# Side-chain replacements in an antibody Fv against an Arthrobacter DUF6993 protein

The starting design was an antibody Fv set against a largely helical face of a DUF6993 domain-containing protein from Arthrobacter. All structures, and all verdicts on whether binding rose, fell or held steady, came from computation rather than measurement.

Target (possibly one domain of the protein): MAARVKTSLTALGNTTKSPNRGQMMQAMLSAGAVKNTVEVSIDKTPTGLAVDAIQSAARVAKECVIGQVRDGKAAVTVLPVLATDLCFVGDQH

Starting design: VH: QVQLVESGGGVVQPGRSLRLSCAASGFDFSNSTMHWIRQSPGKGLEWVAIIFAYGGTTYYADSVKGRFTISRDNSKNTLYLQMNSLRAEDTAVYYCAKYEFSDDDDIEGLTVWGQGTTVTVSS VL: DIQMTQSPSTLSTSVGDRVTITCRASQSVSNFLAWYQQKPGKAPKLLIYKASNLQSGVPSRFSGSGSGTEFTLTISSLQPDDFATYYCQQDNYPLTFGQGTKLEIK

Predicted complex (target, then binder):
């Protein structure tokens, strides 16, 4: 999963330096993530400021494959799920 | 002006091959995820295949896996469906459709459809 | 595969009526459900996505509700242009559609 996510986000980063939420979801699904296991982070802070980079995660068993594209560069990290069995805290809308 | 136009349908005998084309205009085809969907009186609406933007991953319905191949040529804004080893149950109207991903909700759905091309597989 | 069952299969109704169409999934699809309208000789048209979101350009008399396994499409006051066949679709792969509900003039 992590290698496929890195490949997909790299391809996205080659066309877009700061992907939006829909582009991140599309890239995660293209990597083979199952739709109901994907989380996409918020695009604004609680005070309404734009975030530096939107993150996306695919839950695989008890792990989260977390990706981002910052300035067209893809980065992927694997972390355990939270106590909630989710990858992100708070709203994902 | 957003438009999808299918072509390449026709009447063929079982076991033969056919290639469908879908010409896209009025949107950024190379960054769009595309589907083939078919409709028949016997089975209604049936998803056939998907090809994603970014990495170009493909998935197929079990009924067509190993026989059909979805592909795209981004330089020509064209989606293809290569259909091999055709069977009577493949008889349908074939639609290409654009799957939309929303900035706000991350997912939208099949927002743009072509008018379809008819494939008839008969002895 | 997730099977989608719509009810009723056919509905005879009049202009101005409130119309309700239901869709049941064989297992939970969360809110990943869409509604389509199809007229004869035409491709389906997206009305509702993610169970309750109205697609751009769709009249506000259309609404969707539900989650998990049960979903409803409602037309608050039926117009002549609304006589068509309606399909639900669950949005997990493989994508599957309901068998359709035909709205007919009474």
């Amino acid at each position: 999963m992590a290698a496929r996510v890195k490949t997909s986000l790299t391809a996205l980063g080659n066309t877009t330096k700061s992907p939006n939420r829909g582009q991140m979801m599309q890239a995660m699904l293209s990597a083979g993530a199952v739709k109901n296991t994907v989380e996409v982070s918020i695009d604004k802070t609680p005070t309404g400021l734009a975030v530096d980079a939107i993150q996306s995660a695919a839950r695989v068993a008890k792990e989260c494959v977390i990706g981002q594209v910052r300035d067209g560069k893809a980065a992927v990290t694997v972390l355990p799920v939270l106590a909630t069995d989710l990858c992100f805290v708070g709203d994902q809308h | 002006q957003v438009q999808l136009v299918e072509s390449g349908g026709g009447v063929v005998q079982p076991g033969r091959s056919l290639r469908l084309s879908c010409a896209a205009s009025g949107f950024d085809f190379s960054n769009s995820t595309m589907h083939w969907i078919r409709q028949s009186p016997g089975k209604g609406l049936e998803w056939v295949a998907i090809i994603f933007a970014y990495g170009g991953t493909t998935y197929y319905a079990d009924s067509v896996k190993g026989r059909f191949t979805i592909s795209r040529d981004n330089s020509k804004n064209t989606l293809y469906l290569q259909m091999n080893s055709l069977r009577a149950e493949d008889t349908a109207v074939y639609y290409c459709a654009k799957y939309e991903f929303s900035d706000d909700d991350d997912i939208e759905g099949l927002t743009v459809w072509g008018q379809g091309t008819t494939v008839t597989v008969s002895s | 595969d997730i099977q989608m069952t719509q009810s009723p299969s056919t509905l005879s109704t009049s202009v101005g009526d409130r119309v309700t169409i239901t869709c049941r999934a064989s297992q939970s699809v969360s809110n990943f459900l869409a509604w389509y309208q199809q007229k004869p000789g035409k491709a389906p048209k997206l009305l509702i996505y993610k169970a309750s979101n109205l697609q751009s350009g769709v009249p506000s008399r259309f609404s969707g509700s539900g989650s998990g396994t049960e979903f409803t499409l409602t037309i608050s006051s039926l117009q002549p242009d609304d006589f068509a066949t309606y399909y639900c679709q669950q949005d997990n792969y493989p994508l599957t559609f309901g068998q359709g509900t035909k709205l007919e003039i009474k």

Numbering runs sequentially along each chain, not by an antibody scheme. Fv residues are labelled heavy or light; all others are the target's.

Heavy Phe52, Tyr54, Thr57 and Phe101 lay along the helix running from target Gly22 to Ser30, and heavy Thr33 hydrogen-bonded to Gln26. Beyond the helix, Lys35 met heavy Tyr99 and Ile107 and light Phe32 and Asp91. Each trial was built on, and compared with, the best design so far, called the working design.

## Trial 1. Heavy 56

Asparagine was put in place of heavy Gly56, a CDR-H2 residue with no steady target contact. Predicted binding was essentially unchanged, and glycine stayed. The asparagine found no partner either, and a backbone hydrogen bond between heavy Ser102 and Gly22 disappeared without evident cost.

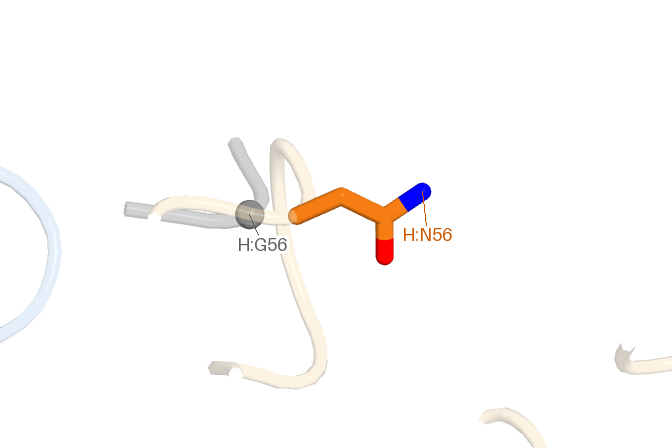
Asparagine in place of heavy Gly56, with no target residue near enough to draw; close-ups show old side chains gray, new ones orange and target residues blue. These views use one predicted model apiece and draw its polar contacts as dashes; some don't hold up in repeat predictions, and the text doesn't count them.

## Trial 2. Heavy 53

Proline went in place of heavy Ala53, which grazed Gln26 from CDR-H2. The result was a predicted gain, and proline entered the working design.

Its ring packed against Gln26 and may also have stiffened the loop. Heavy Tyr59 now rested on Ser30, heavy Glu108 formed a salt bridge with Lys35, and heavy Asp103 came near the like-charged Asp43. Heavy Tyr54 left Gln26, and hydrogen bonds to Ser30 from that tyrosine and heavy Thr57 were lost. The benefit may have come from this wider resettling.

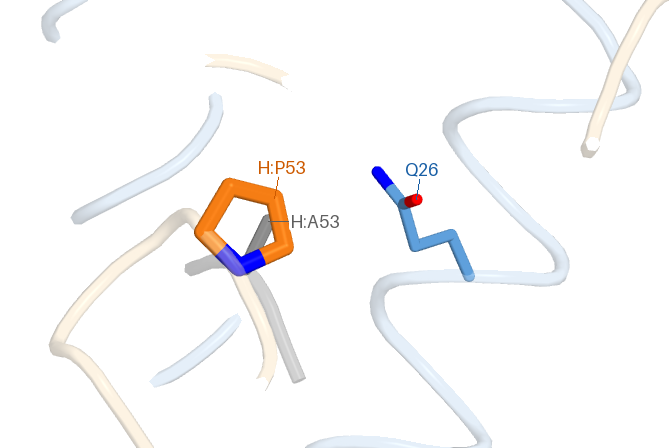
Proline in place of heavy Ala53, beside target Gln26.

## Trial 3. Heavy 33, 55 and 103

This trial combined valine in place of heavy Thr33, arginine in place of heavy Gly55 and proline in place of heavy Asp103. The threonine hydrogen-bonded to Gln26, the glycine had no steady contact, and the aspartate lay against Asn20 near Asp43.

A large predicted loss followed, and none was kept. The complex could not be modelled with confidence. Valine lacks threonine's hydroxyl, and replacing glycine or introducing proline can distort a loop, but these effects could not be separated.

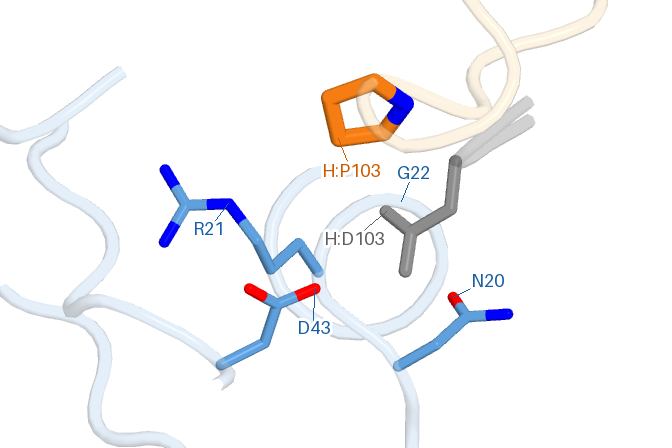
Proline in place of heavy Asp103, overlaid on the earlier pose with target Asn20, Arg21, Gly22 and Asp43.

## Trial 4. Heavy 99 and 103, light 91

Phenylalanine was put in place of heavy Tyr99, glutamate in place of heavy Asp103 and glycine in place of light Asp91. The tyrosine hydrogen-bonded to Lys35, light Asp91 formed a salt bridge with it, and heavy Asp103 touched Asn20.

The combination was computed to be strongly unfavorable and was dropped. The glutamate still touched Asn20, but the phenylalanine had no steady contact and the glycine offered Lys35 only a backbone hydrogen bond. Depriving the lysine of polar side-chain partners was a plausible cause, although CDR-H2 contacts also shifted.

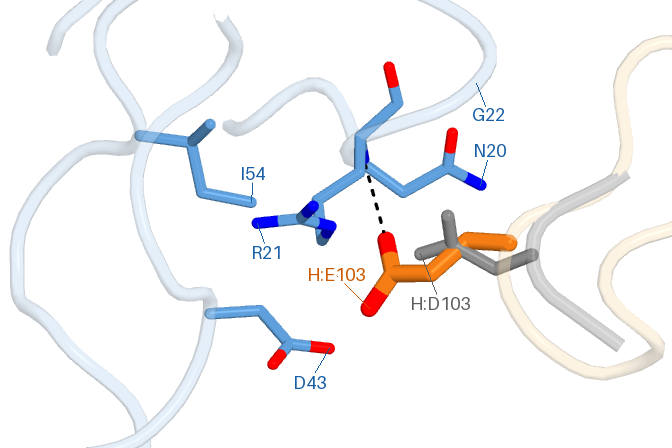
Glutamate in place of heavy Asp103, near target Asn20, Arg21, Gly22, Asp43 and Ile54.

## Trial 5. Heavy 104

Tyrosine was tried in place of heavy Asp104, in CDR-H3, which had no lasting contact with the target. The replacement was computed to be neutral and was not adopted. The pose shifted, the tyrosine made a backbone hydrogen bond to Arg21, and contacts around Gln26 and Ser30 were exchanged, apparently to no net advantage.

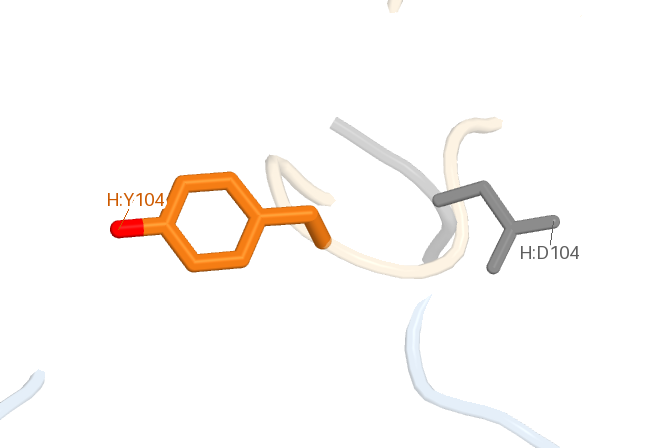
Tyrosine in place of heavy Asp104, with the old binder overlaid on the new pose and no target residue near enough to draw.

## Trial 6. Heavy 101

Isoleucine went in place of heavy Phe101, whose ring extended from CDR-H3 over Gly22, Met25, Gln26 and Leu29. This was expected to hurt binding, so phenylalanine remained. Isoleucine kept the other contacts but missed Leu29, while heavy Tyr54 gained a hydrogen bond to Gln23. A smaller, branched side chain probably covered the helix less well than a flat ring.

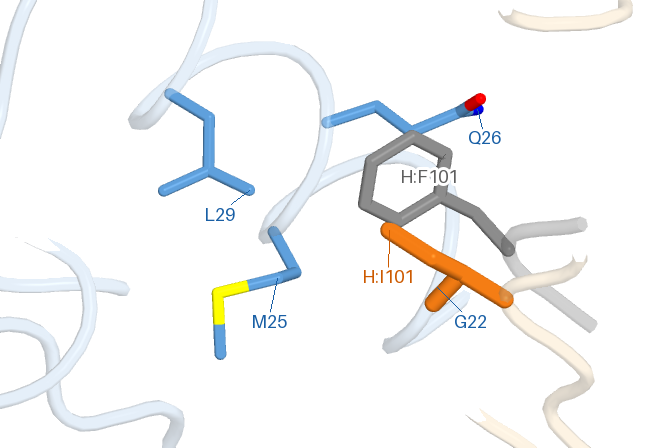
Isoleucine in place of heavy Phe101, with target Gly22, Met25, Gln26 and Leu29.

## Trial 7. Heavy 101

Next came tyrosine in place of heavy Phe101, over the same patch from Gly22 to Leu29. The variant was expected to be a weaker binder and was set aside.

Tyrosine preserved all the ring's contacts, and heavy Thr33 gained a backbone hydrogen bond to Gln26, so the contacts did not explain the loss. Perhaps the hydroxyl was partly shielded from water without finding a partner.

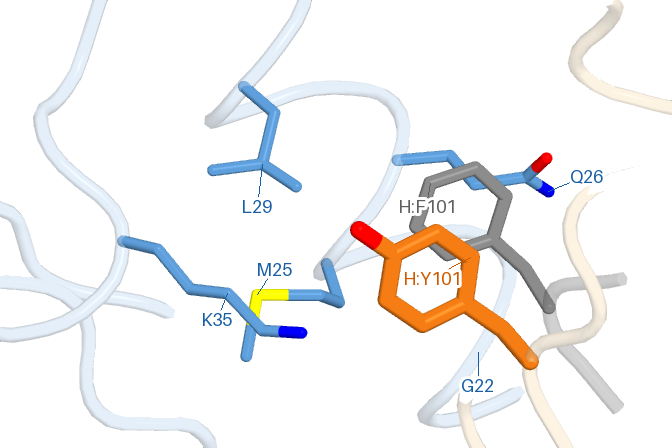
Tyrosine in place of heavy Phe101, with target Gly22, Met25, Gln26, Leu29 and Lys35.

## Trial 8. Heavy 106

Histidine was put in place of heavy Asp106, a CDR-H3 residue that by now had no steady target contact. Neither gain nor loss was predicted, and aspartate stayed. Histidine likewise engaged nothing consistently, suggesting that the negative charge mattered little here.

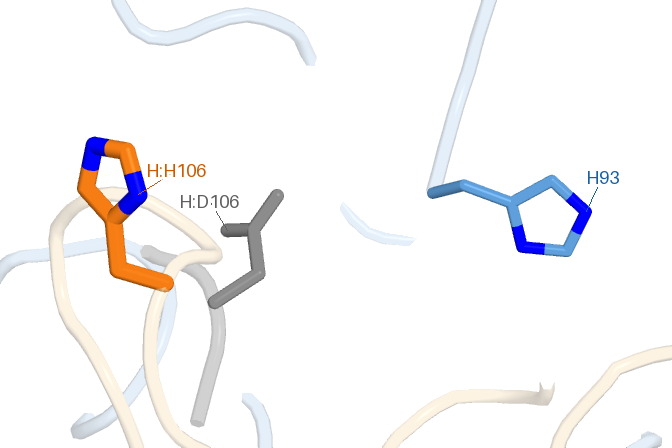
Histidine in place of heavy Asp106, near target His93.

## Trial 9. Light 93

Arginine went in place of light Tyr93, which only brushed Leu29 from CDR-L3. The replacement was computed to be favorable and joined the working design.

Arginine packed against Val34, and neighboring light Asn92 gained a backbone-to-backbone hydrogen bond with Lys35, although heavy Tyr59 stopped packing on Ser30. No new salt bridge appeared. The long, flexible side chain probably helped by letting CDR-L3 settle against the target.

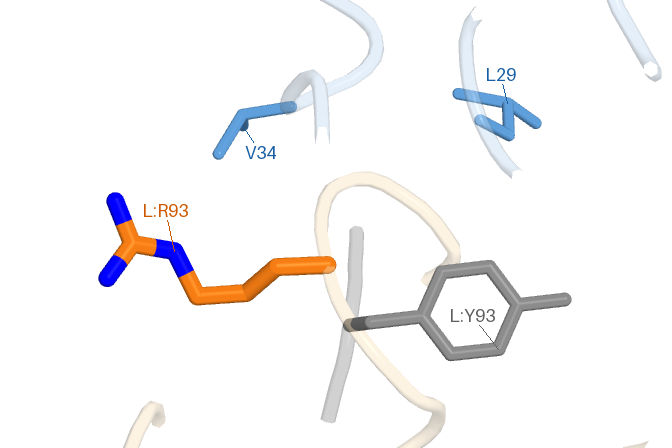
Arginine in place of light Tyr93, with target Leu29 and Val34.

## Trial 10. Heavy 104

Tyrosine in place of heavy Asp104 was tried again in the updated working design, where the aspartate still had no steady partner. Predicted binding held level, and the replacement was left out. This time tyrosine made no steady contact at all, consistent with a position outside the interface.

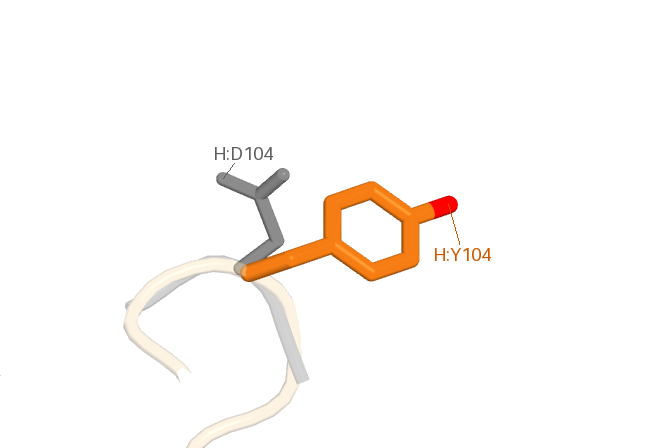
Tyrosine in place of heavy Asp104, with no target residue near enough to draw.

## Trial 11. Heavy 103

Glutamate alone was put in place of heavy Asp103, which lay against Asn20 and close to Asp43. It was expected neither to help nor to hurt, and aspartate was retained.

Glutamate kept the Asn20 contact without the close approach of like charges. Backbone hydrogen bonds also formed from heavy Ser102 to Gly22 and from light Asp91 to Lys35. This tolerance suggested that the loss in trial 4 arose from the replacements around Lys35.

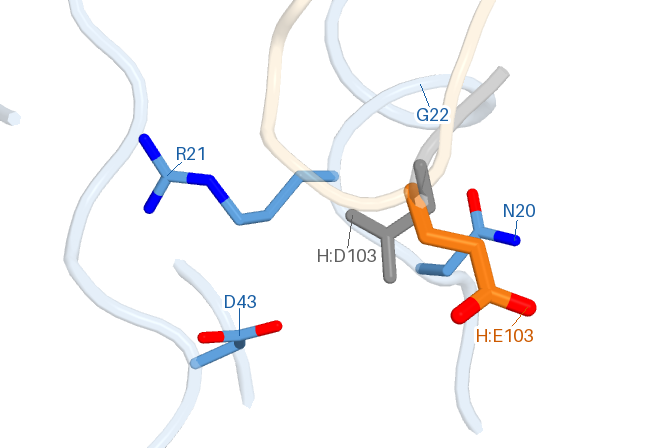
Glutamate in place of heavy Asp103, near target Asn20, Arg21, Gly22 and Asp43.

## Trial 12. Light 91

Leucine was tried in place of light Asp91, the CDR-L3 salt-bridge partner of Lys35. A loss was predicted, and aspartate stayed. Leucine scarcely reached the lysine, and heavy Phe101 lost contact with Gly22. Like the glycine of trial 4, leucine could not offset the lysine's positive charge, which probably accounted for the penalty.

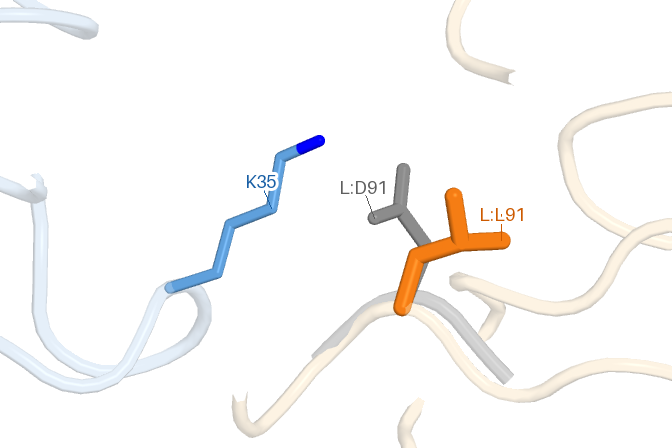
Leucine in place of light Asp91, beside target Lys35.

## Trial 13. Heavy 52

Glutamate went in place of heavy Phe52, whose ring lay against Gln26, Leu29 and Ser30 from CDR-H2. The variant was expected to be a much weaker binder and was discarded. No reliable pose emerged. The likely problem was the loss of a broad nonpolar ring, perhaps compounded by a charge beside Leu29.

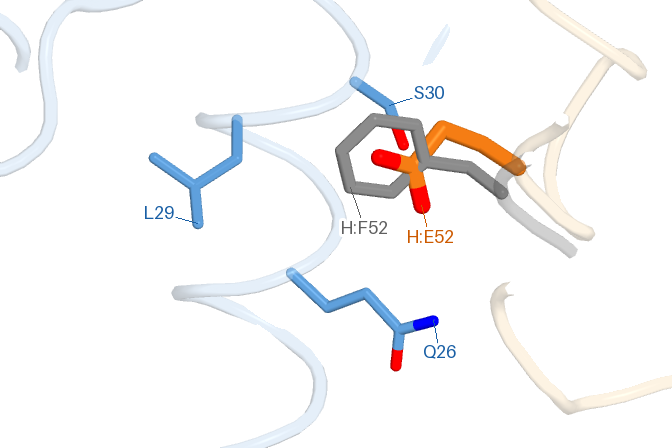
Glutamate in place of heavy Phe52, with target Gln26, Leu29 and Ser30.

## Trial 14. Heavy 31 and 107, light 94

Aspartate was put in place of heavy Asn31, leucine in place of heavy Ile107 and tyrosine in place of light Pro94. The asparagine grazed Gln26 from CDR-H1; the other two had no steady target contact in the working design.

Together they gave a predicted gain, and all three were carried forward. The contacts offered no explanation, since the aspartate still only grazed Gln26 and the others gained no steady partner. Loop shape or packing within the Fv may have improved, but no single replacement could be credited.

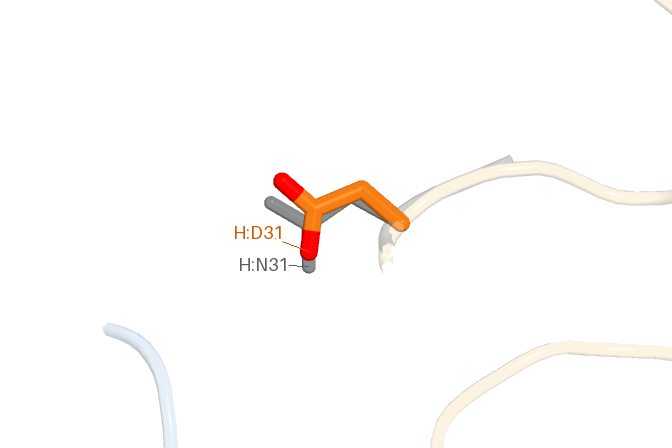
Aspartate in place of heavy Asn31, with no target residue near enough to draw.

## Trial 15. Heavy 52

Methionine was tried in place of heavy Phe52, still seated on Gln26, Leu29 and Ser30. It was computed to be highly unfavorable and was rejected. As with glutamate, the Fv could not be placed confidently. Because methionine is nonpolar, this suggested that the site needed the ring's shape and rigidity as well as its hydrophobicity.

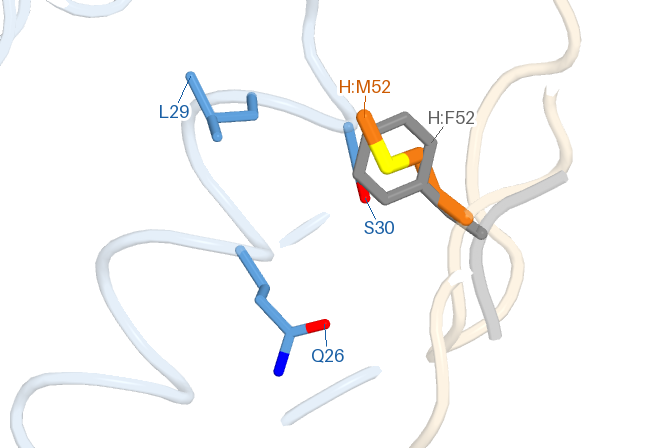
Methionine in place of heavy Phe52, with target Gln26, Leu29 and Ser30.

## Trial 16. Heavy 101

Asparagine went in place of heavy Phe101, which covered Gly22, Met25, Gln26 and Leu29. The outcome was a predicted loss, and phenylalanine was kept.

Asparagine touched only Gln26. Heavy Leu107 now packed against Met25 and Leu29, and heavy Tyr54 bonded to Gln23, but heavy Phe52 left Gln26 and the salt bridge from heavy Glu108 to Lys35 broke. With isoleucine and tyrosine, this pointed to a preference for a large, wholly nonpolar ring.

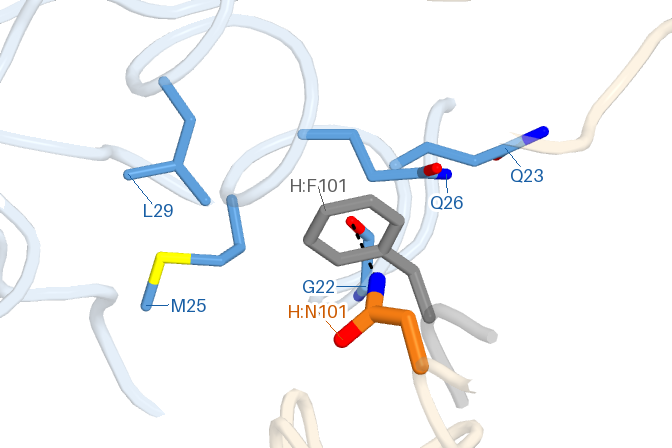
Asparagine in place of heavy Phe101, with target Gly22, Gln23, Met25, Gln26 and Leu29.

## Trial 17. Heavy 52 and 54, light 32

This trial combined arginine in place of heavy Phe52, histidine in place of heavy Tyr54 and proline in place of light Phe32. Heavy Phe52 lay on Gln26, Leu29 and Ser30, heavy Tyr54 on Ala11, Leu12 and Thr15, and light Phe32 on Lys35 and Asn36.

The set was expected to hurt binding severely and was not kept. No dependable pose was found. Losing heavy Phe52 might have sufficed, given the earlier trials, so little could be inferred about the other two positions.

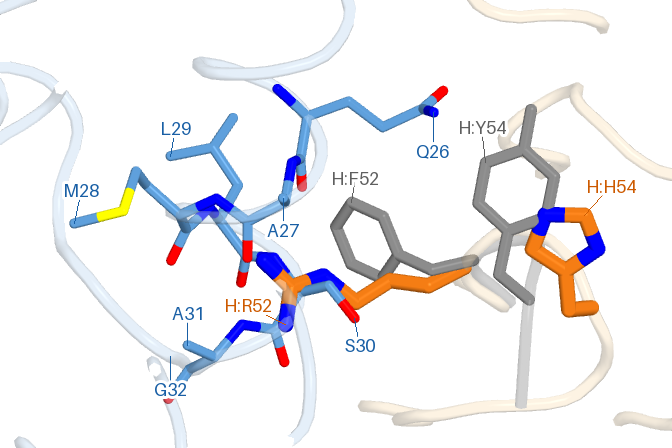
Arginine in place of heavy Phe52 and histidine in place of heavy Tyr54, overlaid on the earlier pose with target Gln26 through Gly32.

## Trial 18. Heavy 57 and 104, light 92

Serine was put in place of heavy Thr57, asparagine in place of heavy Asp104 and tyrosine in place of light Asn92. The threonine packed against and hydrogen-bonded to Ser30, while the aspartate had no steady contact. Light Asn92 rested on Asn36 and bonded to the backbones of Lys35 and Asn36.

The predicted loss was large, and the working design stood. Yet serine bonded to Ser30 and Arg4, and tyrosine touched Val34 and bonded to Asn36; the new asparagine remained unengaged. Light 92 did lose its bonds to the target backbone, and heavy Phe52 left Gln26. These losses may have outweighed new hydrogen bonds here and elsewhere, but the cause was not isolated.

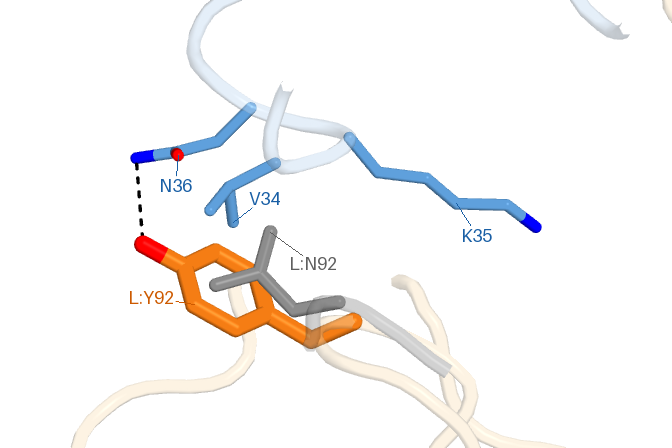
Tyrosine in place of light Asn92, with target Val34, Lys35 and Asn36.

## The final design

The best design was that of trial 14, carrying heavy Asp31, Pro53 and Leu107 and light Arg93 and Tyr94. It was expected to be a much stronger binder than the starting design, and its interface was modelled with confidence.

Final design: VH: QVQLVESGGGVVQPGRSLRLSCAASGFDFSDSTMHWIRQSPGKGLEWVAIIFPYGGTTYYADSVKGRFTISRDNSKNTLYLQMNSLRAEDTAVYYCAKYEFSDDDDLEGLTVWGQGTTVTVSS VL: DIQMTQSPSTLSTSVGDRVTITCRASQSVSNFLAWYQQKPGKAPKLLIYKASNLQSGVPSRFSGSGSGTEFTLTISSLQPDDFATYYCQQDNRYLTFGQGTKLEIK

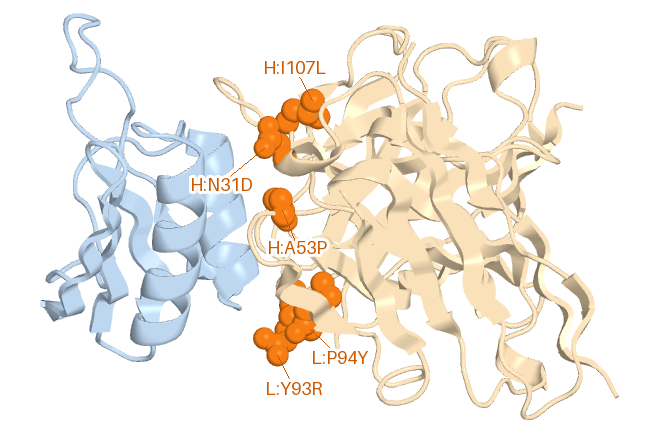
The final complex, with the target pale blue, the binder pale orange and side chains that differ from the start as orange spheres.

## What the target wants

Along the helix from Gly22 to Ser30, the predictions favored phenylalanine at both heavy 52 and heavy 101, with proline at heavy 53 against Gln26. At Lys35 they favored an acidic side chain at light 91, accompanied by heavy Tyr99 and Glu108. Beside it, they favored arginine over tyrosine at light 93, against Val34.

Heavy Thr33, Tyr54, Thr57 and Tyr59 and light Phe32 and Asn92 completed the modelled interface, mostly through hydrogen bonds and aromatic packing, but none was tested alone. The single replacements tried at heavy 56, 103, 104 and 106 made little predicted difference.

The predictions argued against giving up either heavy phenylalanine, even for a close relative, against stripping Lys35 of its polar partners, and against treating added hydrogen bonds as evidence of better binding.